How does a small protein cover greasy side chains on a helical surface without stranding the charges that lie among them? Burying hydrocarbon is favorable, but stripping water from a charged group is costly unless something replaces it. That is the problem posed by this site on an MROH2B-like N-terminal HEAT-repeats domain-containing protein from Strongyloidea. All structures and binding effects here are inferred by computation, not observed.

The target sequence is: MKSIGAHQPNTLLTACHQYLLQNPKLSPPCKAFVLNAIDSVVSDTKIVNELDEQLVLLIINLATQEMTMTTKEADADWAESAKTVLVTLAKSRRFVSHVMDAVLQKFPPGLTTSPHRYIVLTMATVAEHNPLGLVPFLTDILSRTVPLLSHVRNDHLRSAWTRAICSFCECIRECETERPKEAEENDVEAGVVSKYEWGPSAERRDSEDVLKTSSDVRRDSEDVGNRAW

The starting binder, 80 residues long, is: MTLAEQLKQIAIHLFGDDEAAEGFMEAIDDGDDEKADKYLEKLEERYKDSPFAEEYLRLIRAMSRLLRSISFFEREEAAA

Computed backbone of the complex, before any changes:
């Protein structure tokens, strides 16, 4: 209800968070309904800017956990509702870094296993809606992505990664057209690295060749996991 | 590793040992836009009938635009 969320948003969000936490056996449609109620509150930018930060961090962690618990096509509305909460919060300069930190924490340990399909779709959607907020994370994202892509064989997961990488490319291009001009004249480039967070040539130099890993990955073997559904 | 190098490694993993992908990336490194266009066309032709053709074609075009932009600025800085 819009009027209740507009007057006491911290109370409503606390209740939604506690309800989901205390009722892990709720049906997927019920979980989606509660997540959509959370999204309706955080969609108002005035409300988001004044929310208690610790409560929003709890909501981010909850939505991320709920999203990664989804395992099948019947869970799609549940997963999508969780993603929507995260993307809505990631549109805020106040919370985009917290959302990205939570999302990156869901990469499995090791170098060769993809996160859940909806983690990938969340990153793609954040890049599409808040490219300036995503750019600081791209080096980390891409460094994690390079070693795992050769092991992704599920068509839906490959499609999600293809969309995400396209969104990252568009994100980088948009940030190039909005690059701050004054940083170039200060000659702080002699020792300052902050400029490289905007430029495509940042963090370069040590890459050599990378050749042969791609040919080994094109096998037809199925890599099926709950992450790929 | 630079952003451009990360993107080239990603392209290798997505397109495998495709000769056109390797030719495209070599053309980008050489600043040879005509050869890059030639290999890009071959990549697009290869994937136009794939089950995820729209996504692959969008990615190929976005990556090409970005990599050419990076290569152009790198060549311009070296010439100065």
């Amino acid at each position: 209800m819009k009027s209740i969320g507009a007057h006491q948003p911290n109370t409503l969000l606390t209740a939604c968070h506690q309800y989901l936490l205390q009722n892990p056996k709720l049906s997927p449609p019920c979980k989606a309904f509660v997540l959509n109620a959370i999204d309706s509150v955080v969609s108002d930018t005035k409300i988001v800017n004044e929310l208690d930060e610790q409560l929003v961090l709890l909501i981010i962690n909850l939505a991320t956990q709920e999203m990664t618990m989804t395992t099948k096509e019947a869970d799609a509305d549940w997963a999508e509702s969780a993603k929507t909460v995260l993307v809505t919060l990631a549109k805020s300069r106040r919370f985009v870094s917290h959302v990205m930190d939570a999302v990156l924490q869901k990469f499995p340990p090791g170098l060769t296993t993809s996160p859940h399909r909806y983690i990938v779709l969340t990153m793609a959607t954040v890049a599409e809606h808040n490219p300036l907020g995503l750019v600081p994370f791209l080096t980390d994202i891409l460094s994690r992505t390079v070693p795992l892509l050769s092991h992704v064989r599920n068509d839906h997961l490959r499609s999600a990664w293809t969309r995400a990488i396209c969104s990252f490319c568009e994100c980088i291009r948009e940030c190039e057209t909005e690059r701050p001009k004054e940083a170039e004249e200060n000659d702080v480039e002699a020792g300052v690295v902050s400029k490289y967070e905007w430029g495509p040539s940042a963090e370069r130099r040590d890459s050599e060749d990378v050749l042969k890993t791609s040919s080994d990955v094109r096998r037809d073997s199925e890599d099926v996991g709950n992450r790929a559904w | 590793m630079t952003l451009a190098e990360q993107l080239k490694q990603i392209a290798i993993h997505l397109f495998g040992d495709d000769e056109a992908a390797e030719g495209f990336m070599e053309a980008i490194d050489d600043g040879d836009d005509e050869k890059a266009d030639k290999y890009l066309e071959k990549l697009e032709e290869r994937y136009k009938d794939s089950p995820f053709a729209e996504e692959y074609l969008r990615l190929i075009r976005a990556m090409s635009r970005l990599l050419r932009s990076i290569s152009f600025f790198e060549r311009e800085e070296a010439a100065a």

The binder faces the target mainly with helices 1 and 4. Each design edits the template, meaning the best binder so far, and is compared with it. Edits always refer to the binder.

Does Q9I with E55Q enhance binding? No, predicted binding falls. In the template, Gln9 on helix 1 rests against the target's Val146 and Val210, while Glu55 on helix 4 hydrogen bonds to its Ser159. Glutamine may be a weaker partner for that hydroxyl, but the design has no dependable placement on the target, and either edit could be responsible.

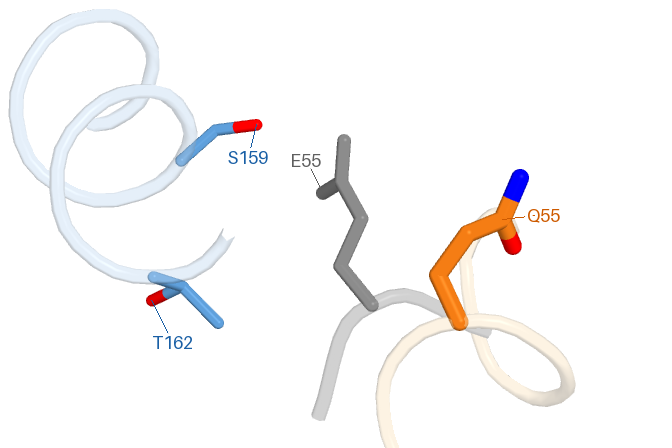
E55Q on the template's pose near target Ser159 and Thr162, with the old side chain gray, the new one orange and target residues blue. Throughout, dashed lines are the polar contacts of just the one model drawn; some don't hold up in repeat predictions, and the text doesn't count them.

What is the binding outcome of F52D? Binding is predicted to be impaired. The binder's Phe52 lies in a loop against the target's Asp155 and Ser159. Aspartate trades a broad ring for a negative charge beside another, a plausible reason why the binder no longer docks convincingly.

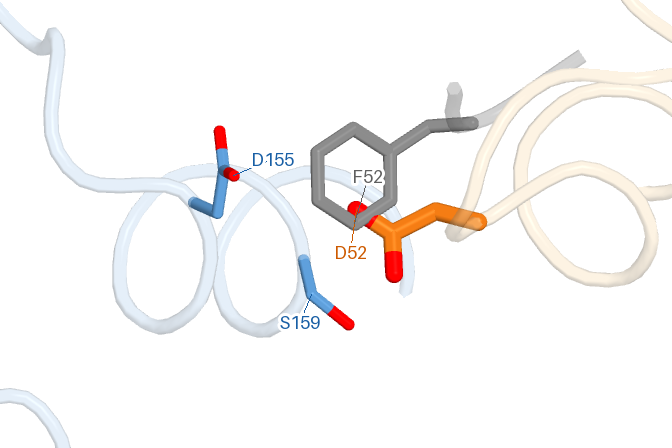
F52D with target Asp155 and Ser159.

How does affinity change with M1E and T2W? Predicted affinity falls sharply, and the placement becomes uncertain. Both original residues only graze the target near its Ala202, so those contacts do little to explain the loss.

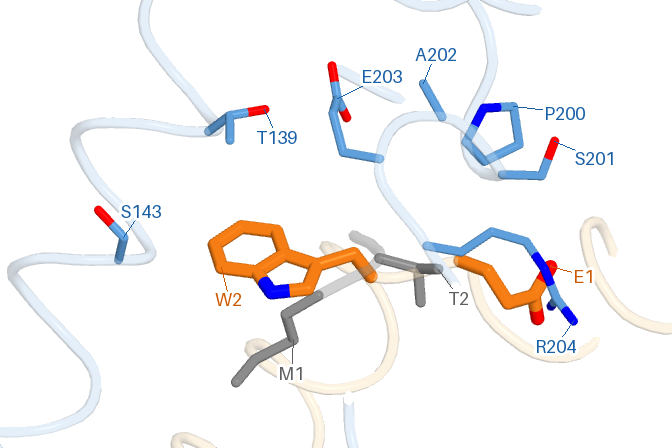
M1E and T2W on the template's pose near target Ser201, Ala202 and Glu203.

Does E26Q with F73M enhance binding? Yes, greatly, by prediction, and this becomes the template. Neither position 26 on helix 2 nor position 73 on helix 4 keeps a consistent hold on the target, before or after. The binder moves on the site, but direct contacts cannot explain the gain or divide the credit.

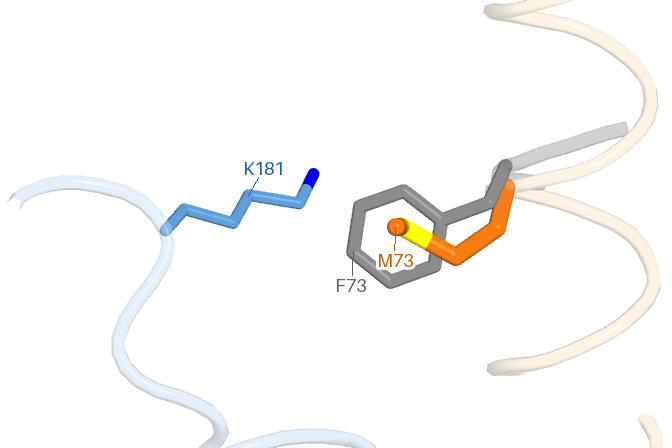
F73M with target Lys181.

What is the outcome of Q6L with R58A? Predicted binding improves, and both edits are carried forward. On helix 1, Gln6 touches the target's Leu142, whereas Leu6 also reaches Val146 and Trp198, a hydrophobic cluster suited to leucine. Position 58 only brushes the target's Cys166 either way. The binder also resettles, with Met1 now lying against the target's Trp198 and making backbone hydrogen bonds to it and Glu197. Leu6 is the likelier contributor, though it is not tested alone.

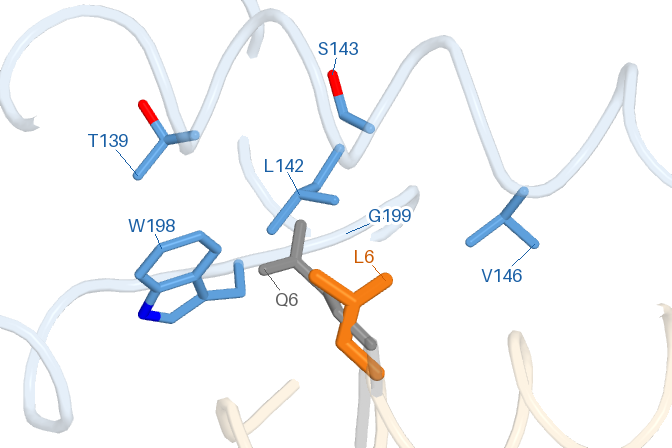
Q6L with target Leu142, Val146 and Trp198.

How does affinity respond to E55S and A62Y? Predicted affinity drops steeply, with no reliable docking. On helix 4, Glu55 now leans on the target's Thr162, and Ala62 fits against its Cys166 and Glu170. Tyrosine may be too bulky there, while serine may give up useful contact.

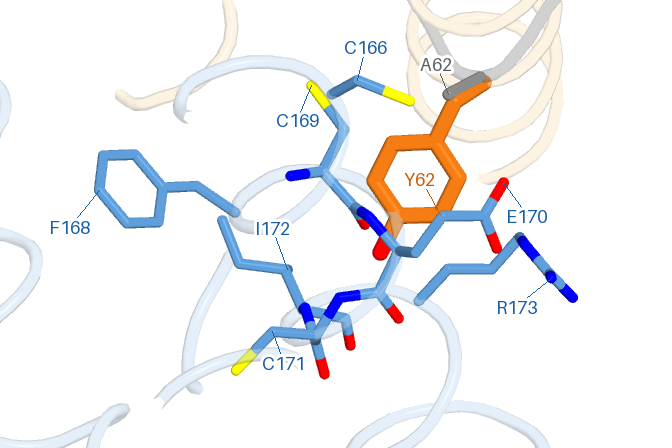
A62Y on the template's pose near target Cys166, Cys169 and Glu170.

Does F52V with L59Q enhance binding? No, predicted binding is much weaker, and the design finds no clear position. Phe52 covers the target's Asp155, His156 and Ser159, and Leu59 on helix 4 nestles against its Thr162, Ile165 and Cys166. The edits shrink one contact and bring a polar amide to the other, and either could be costly.

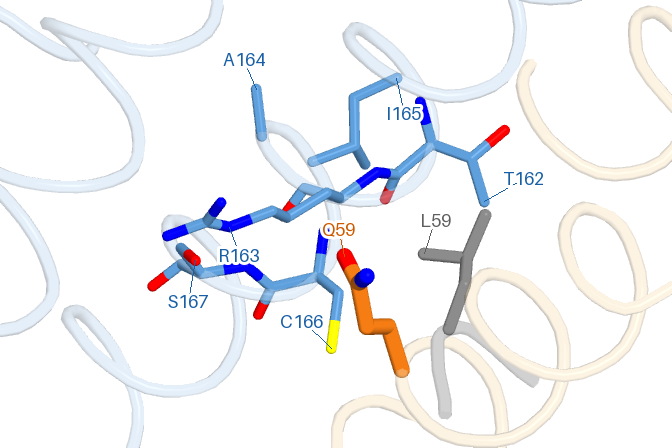
L59Q on the template's pose near target Thr162, Ile165 and Cys166.

What is the outcome of L3M with L59F? Predicted binding is severely impaired, leaving the arrangement unresolved. Leu3 on helix 1 normally meets the target's Ile172, Ser194 and Trp198. Both replacements are hydrophobic, so shape is the likelier problem, perhaps a ring too large for the space at 59.

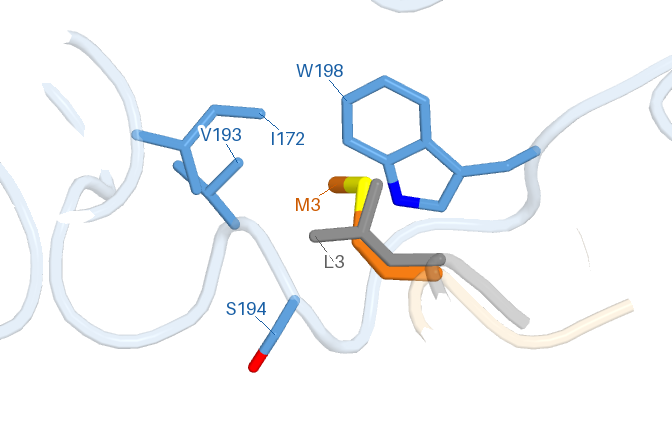
L3M on the template's pose near target Ile172, Ser194 and Trp198.

How does affinity change with I10A and L66A? Predicted affinity falls. Ile10 on helix 1 sits against the target's Val146, Leu149 and Ile165, which alanine only skims. Leu66 on helix 4 spans its Cys169, Ile172 and Arg173, and alanine keeps just Cys169. The binder slides, bringing Leu3 to the target's Leu138 and Leu6 to its Thr139, but losing Met1's hold on Glu197 and Trp198. Less buried hydrophobic surface probably explains the decline.

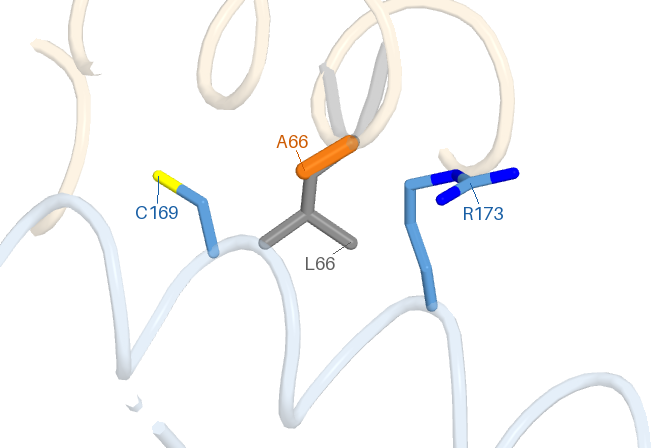
L66A near target Cys169 and Arg173, with the old binder laid onto the new pose.

Does T2S with L14T enhance binding? No, predicted binding drops heavily, and docking is unreliable. Thr2 hardly reaches the target's Trp198, but Leu14 on helix 1 lies against its Leu149 and hydrogen bonds through the backbone to its Arg158. Threonine is shorter, more polar and less suited to helices, making L14T the stronger suspect.

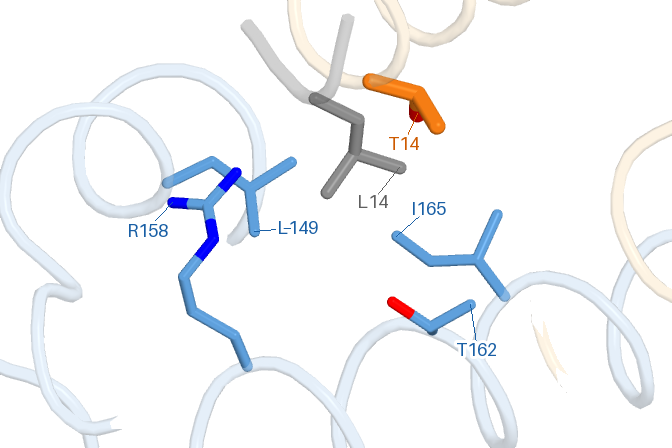
L14T on the template's pose near target Leu149, Arg158 and Ile165.

What is the outcome of H13L with A62R? Binding is predicted to be badly impaired, with no settled placement. His13 on helix 1 touches the target's Leu149 and Ser150. Arginine at 62 might seem a match for the target's Glu170, but it may crowd the space alanine fits. The leucine's share of the loss is unknown.

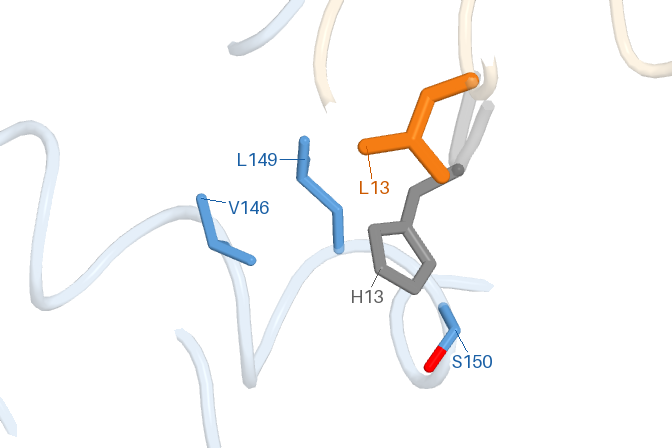
H13L on the template's pose near target Val146, Leu149 and Ser150.

How does affinity change with H13E? Predicted affinity rises, and this design becomes the template. Glu13 keeps the contact with the target's Leu149, gives up Ser150 and gains a backbone hydrogen bond to Arg158. A negative charge may also suit the neighborhood of that arginine, although no salt bridge appears.

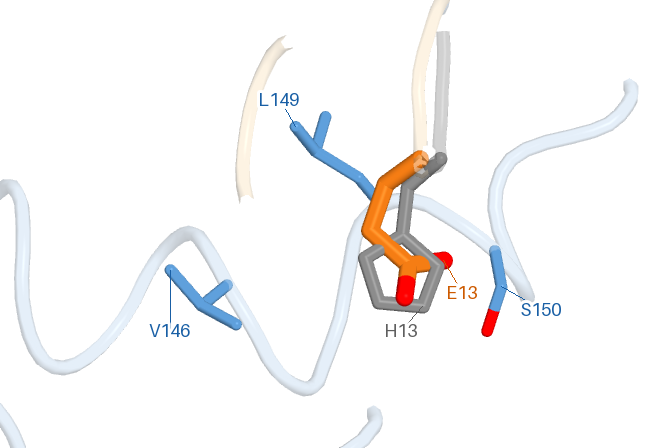
H13E with target Val146, Leu149 and Ser150.

Does Y47R enhance binding? No, predicted binding falls a long way, and the binder's position becomes uncertain. Tyr47 on helix 3 has no lasting contact with the target, so the interface offers no explanation. Its ring may support the binder's own fold.

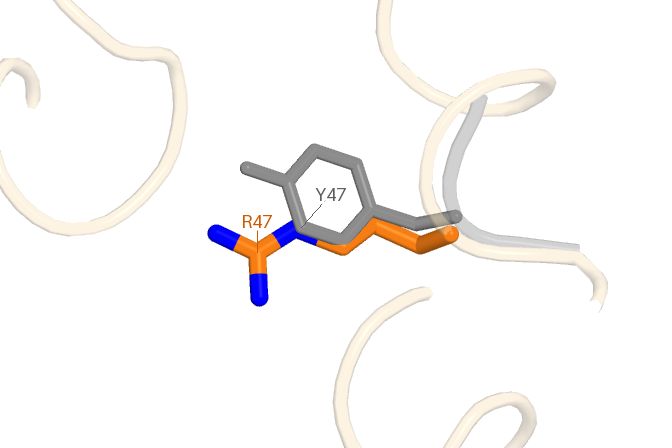
Y47R on the template's pose, with no target residue close enough to draw.

What is the outcome of Y47R with F72N? Predicted binding is again severely impaired, without a credible docking. Phe72 on helix 4 also lacks a regular target partner. Since Y47R does comparable harm alone, this says little about asparagine at 72.

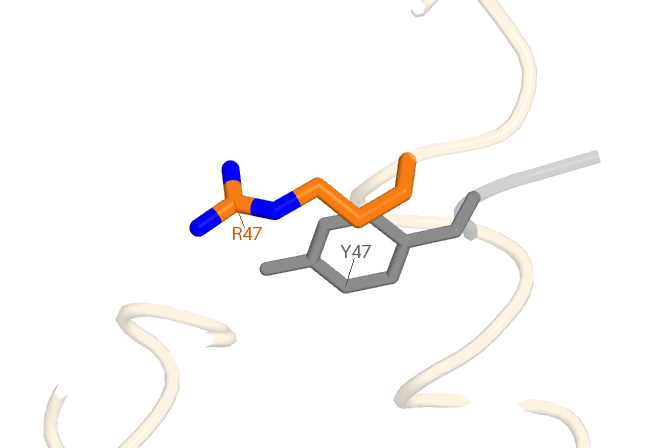
Y47R on the template's pose, with no target residue nearby.

How does affinity respond to R65I? Predicted affinity falls sharply. Arg65 on helix 4 forms a salt bridge with the target's Glu170, despite lying near its like-charged Arg173. Isoleucine removes that repulsion and touches Arg173, but forfeits the bridge. Ala62 also loses the target's Cys166 and Glu170, and Leu6 loses its Val146, suggesting that the charge pair helps seat both helices.

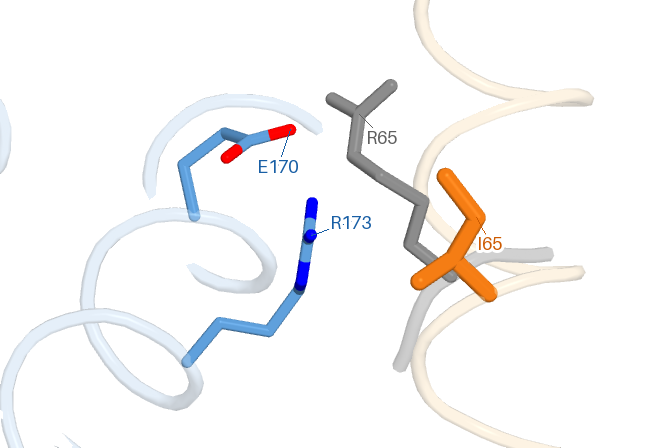
R65I with target Glu170 and Arg173.

Does L3M with L59T enhance binding? No, predicted binding is reduced. Met3 retains the target's Ile172 and Trp198 and exchanges Ser194 for Val193. Thr59 keeps leucine's neighbors and adds a hydrogen bond to the backbone of the target's Thr162. Elsewhere, the binder's Glu77 loses a salt bridge to the target's Lys195. The new bond apparently does not repay the other changes. Still, methionine at 3 permits docking here, which points toward L59F in the earlier pairing.

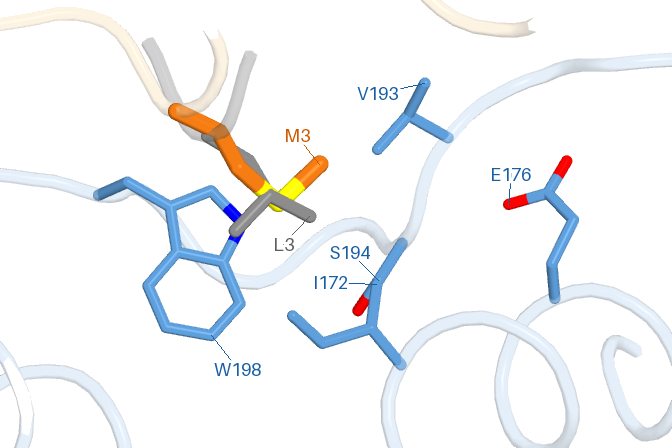
L3M with target Ile172, Val193 and Trp198.

What is the outcome of Y47R with F52D? Predicted binding is greatly impaired, and no placement is trustworthy. Each edit has already hurt alone. Together they remove a possible support for the fold and replace the ring covering the target's Asp155, His156 and Ser159 with a charge.

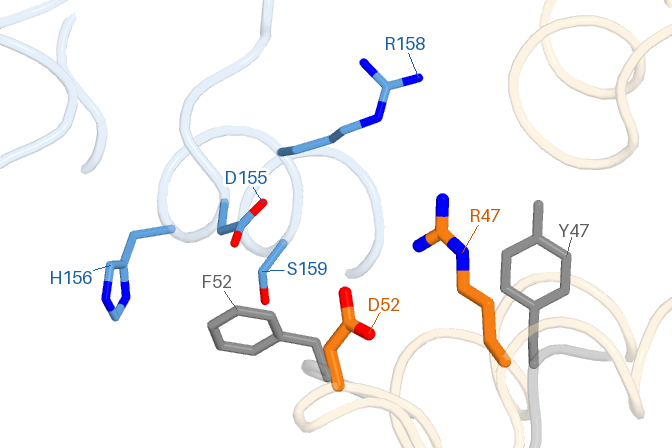
F52D and Y47R on the template's pose, with target Asp155, His156 and Ser159.

How does affinity change with L3I and L66E? Predicted affinity falls steeply, and the binder adopts a different orientation. Ile3 leaves the target's Ser194 and Trp198 and only grazes Leu138, Thr139, Leu142 and Ile172. Glu66 keeps leucine's neighbors, Cys169, Ile172 and Arg173, but forms no salt bridge with the arginine. An unpaired charge against hydrophobic surface could be costly, as could the altered branching at 3.

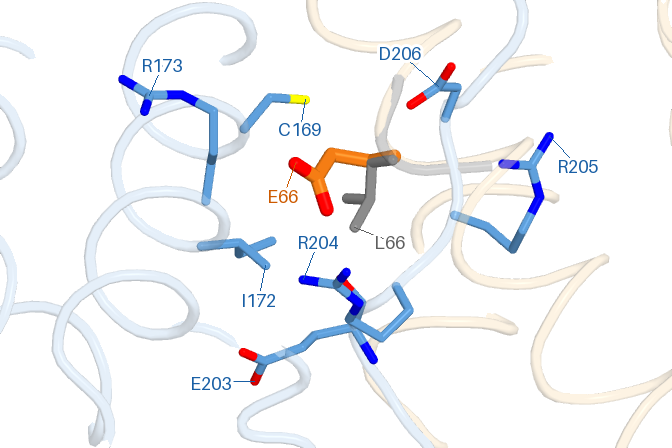
L66E near target Cys169, Ile172 and Arg173, with the old binder laid onto the new pose.

The best design overall carries Q6L, H13E, E26Q, R58A and F73M. Its modelled interface is confident, and it is predicted to bind far better than the start.

Its sequence is: MTLAELLKQIAIELFGDDEAAEGFMQAIDDGDDEKADKYLEKLEERYKDSPFAEEYLALIRAMSRLLRSISFMEREEAAA

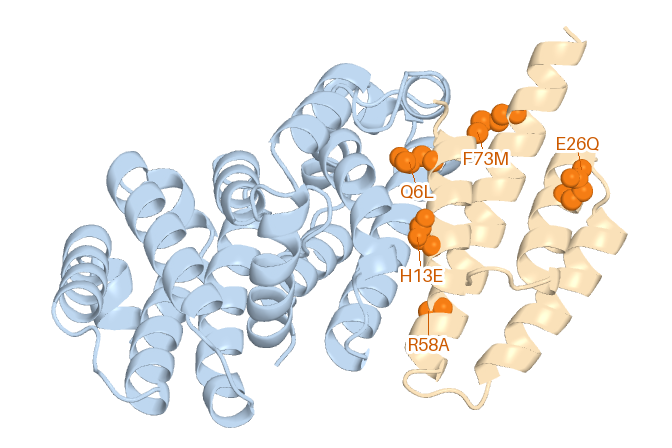
The final complex, with the target pale blue, the binder pale orange and side chains that differ from the start as orange spheres.

For this target, the predictions favor aliphatic side chains along both contacting helices. On helix 1, Leu3, Leu6, Ile10 and Leu14 cover the target's Ile172, Trp198, Leu142, Val146, Ile165 and Leu149. On helix 4, Leu59 and Leu66 follow the target from Thr162 to Arg173, with a small alanine between them at 62. Most of these preferences rest on paired edits, so they are tentative individually.

Single edits give firmer support to phenylalanine over aspartate at 52, glutamate at 13 near the target's Arg158, and arginine at 65 opposite its Glu170. The favored model also holds the target's Glu197 and Trp198 with Met1's backbone and pairs Glu77 with its Lys195. The predictions argue against shrinking or charging the hydrophobic contacts, adding bulk at 59 or 62, and assuming that positions without target contacts are free to change: Tyr47 is worth keeping, as are Gln26 and Met73 together.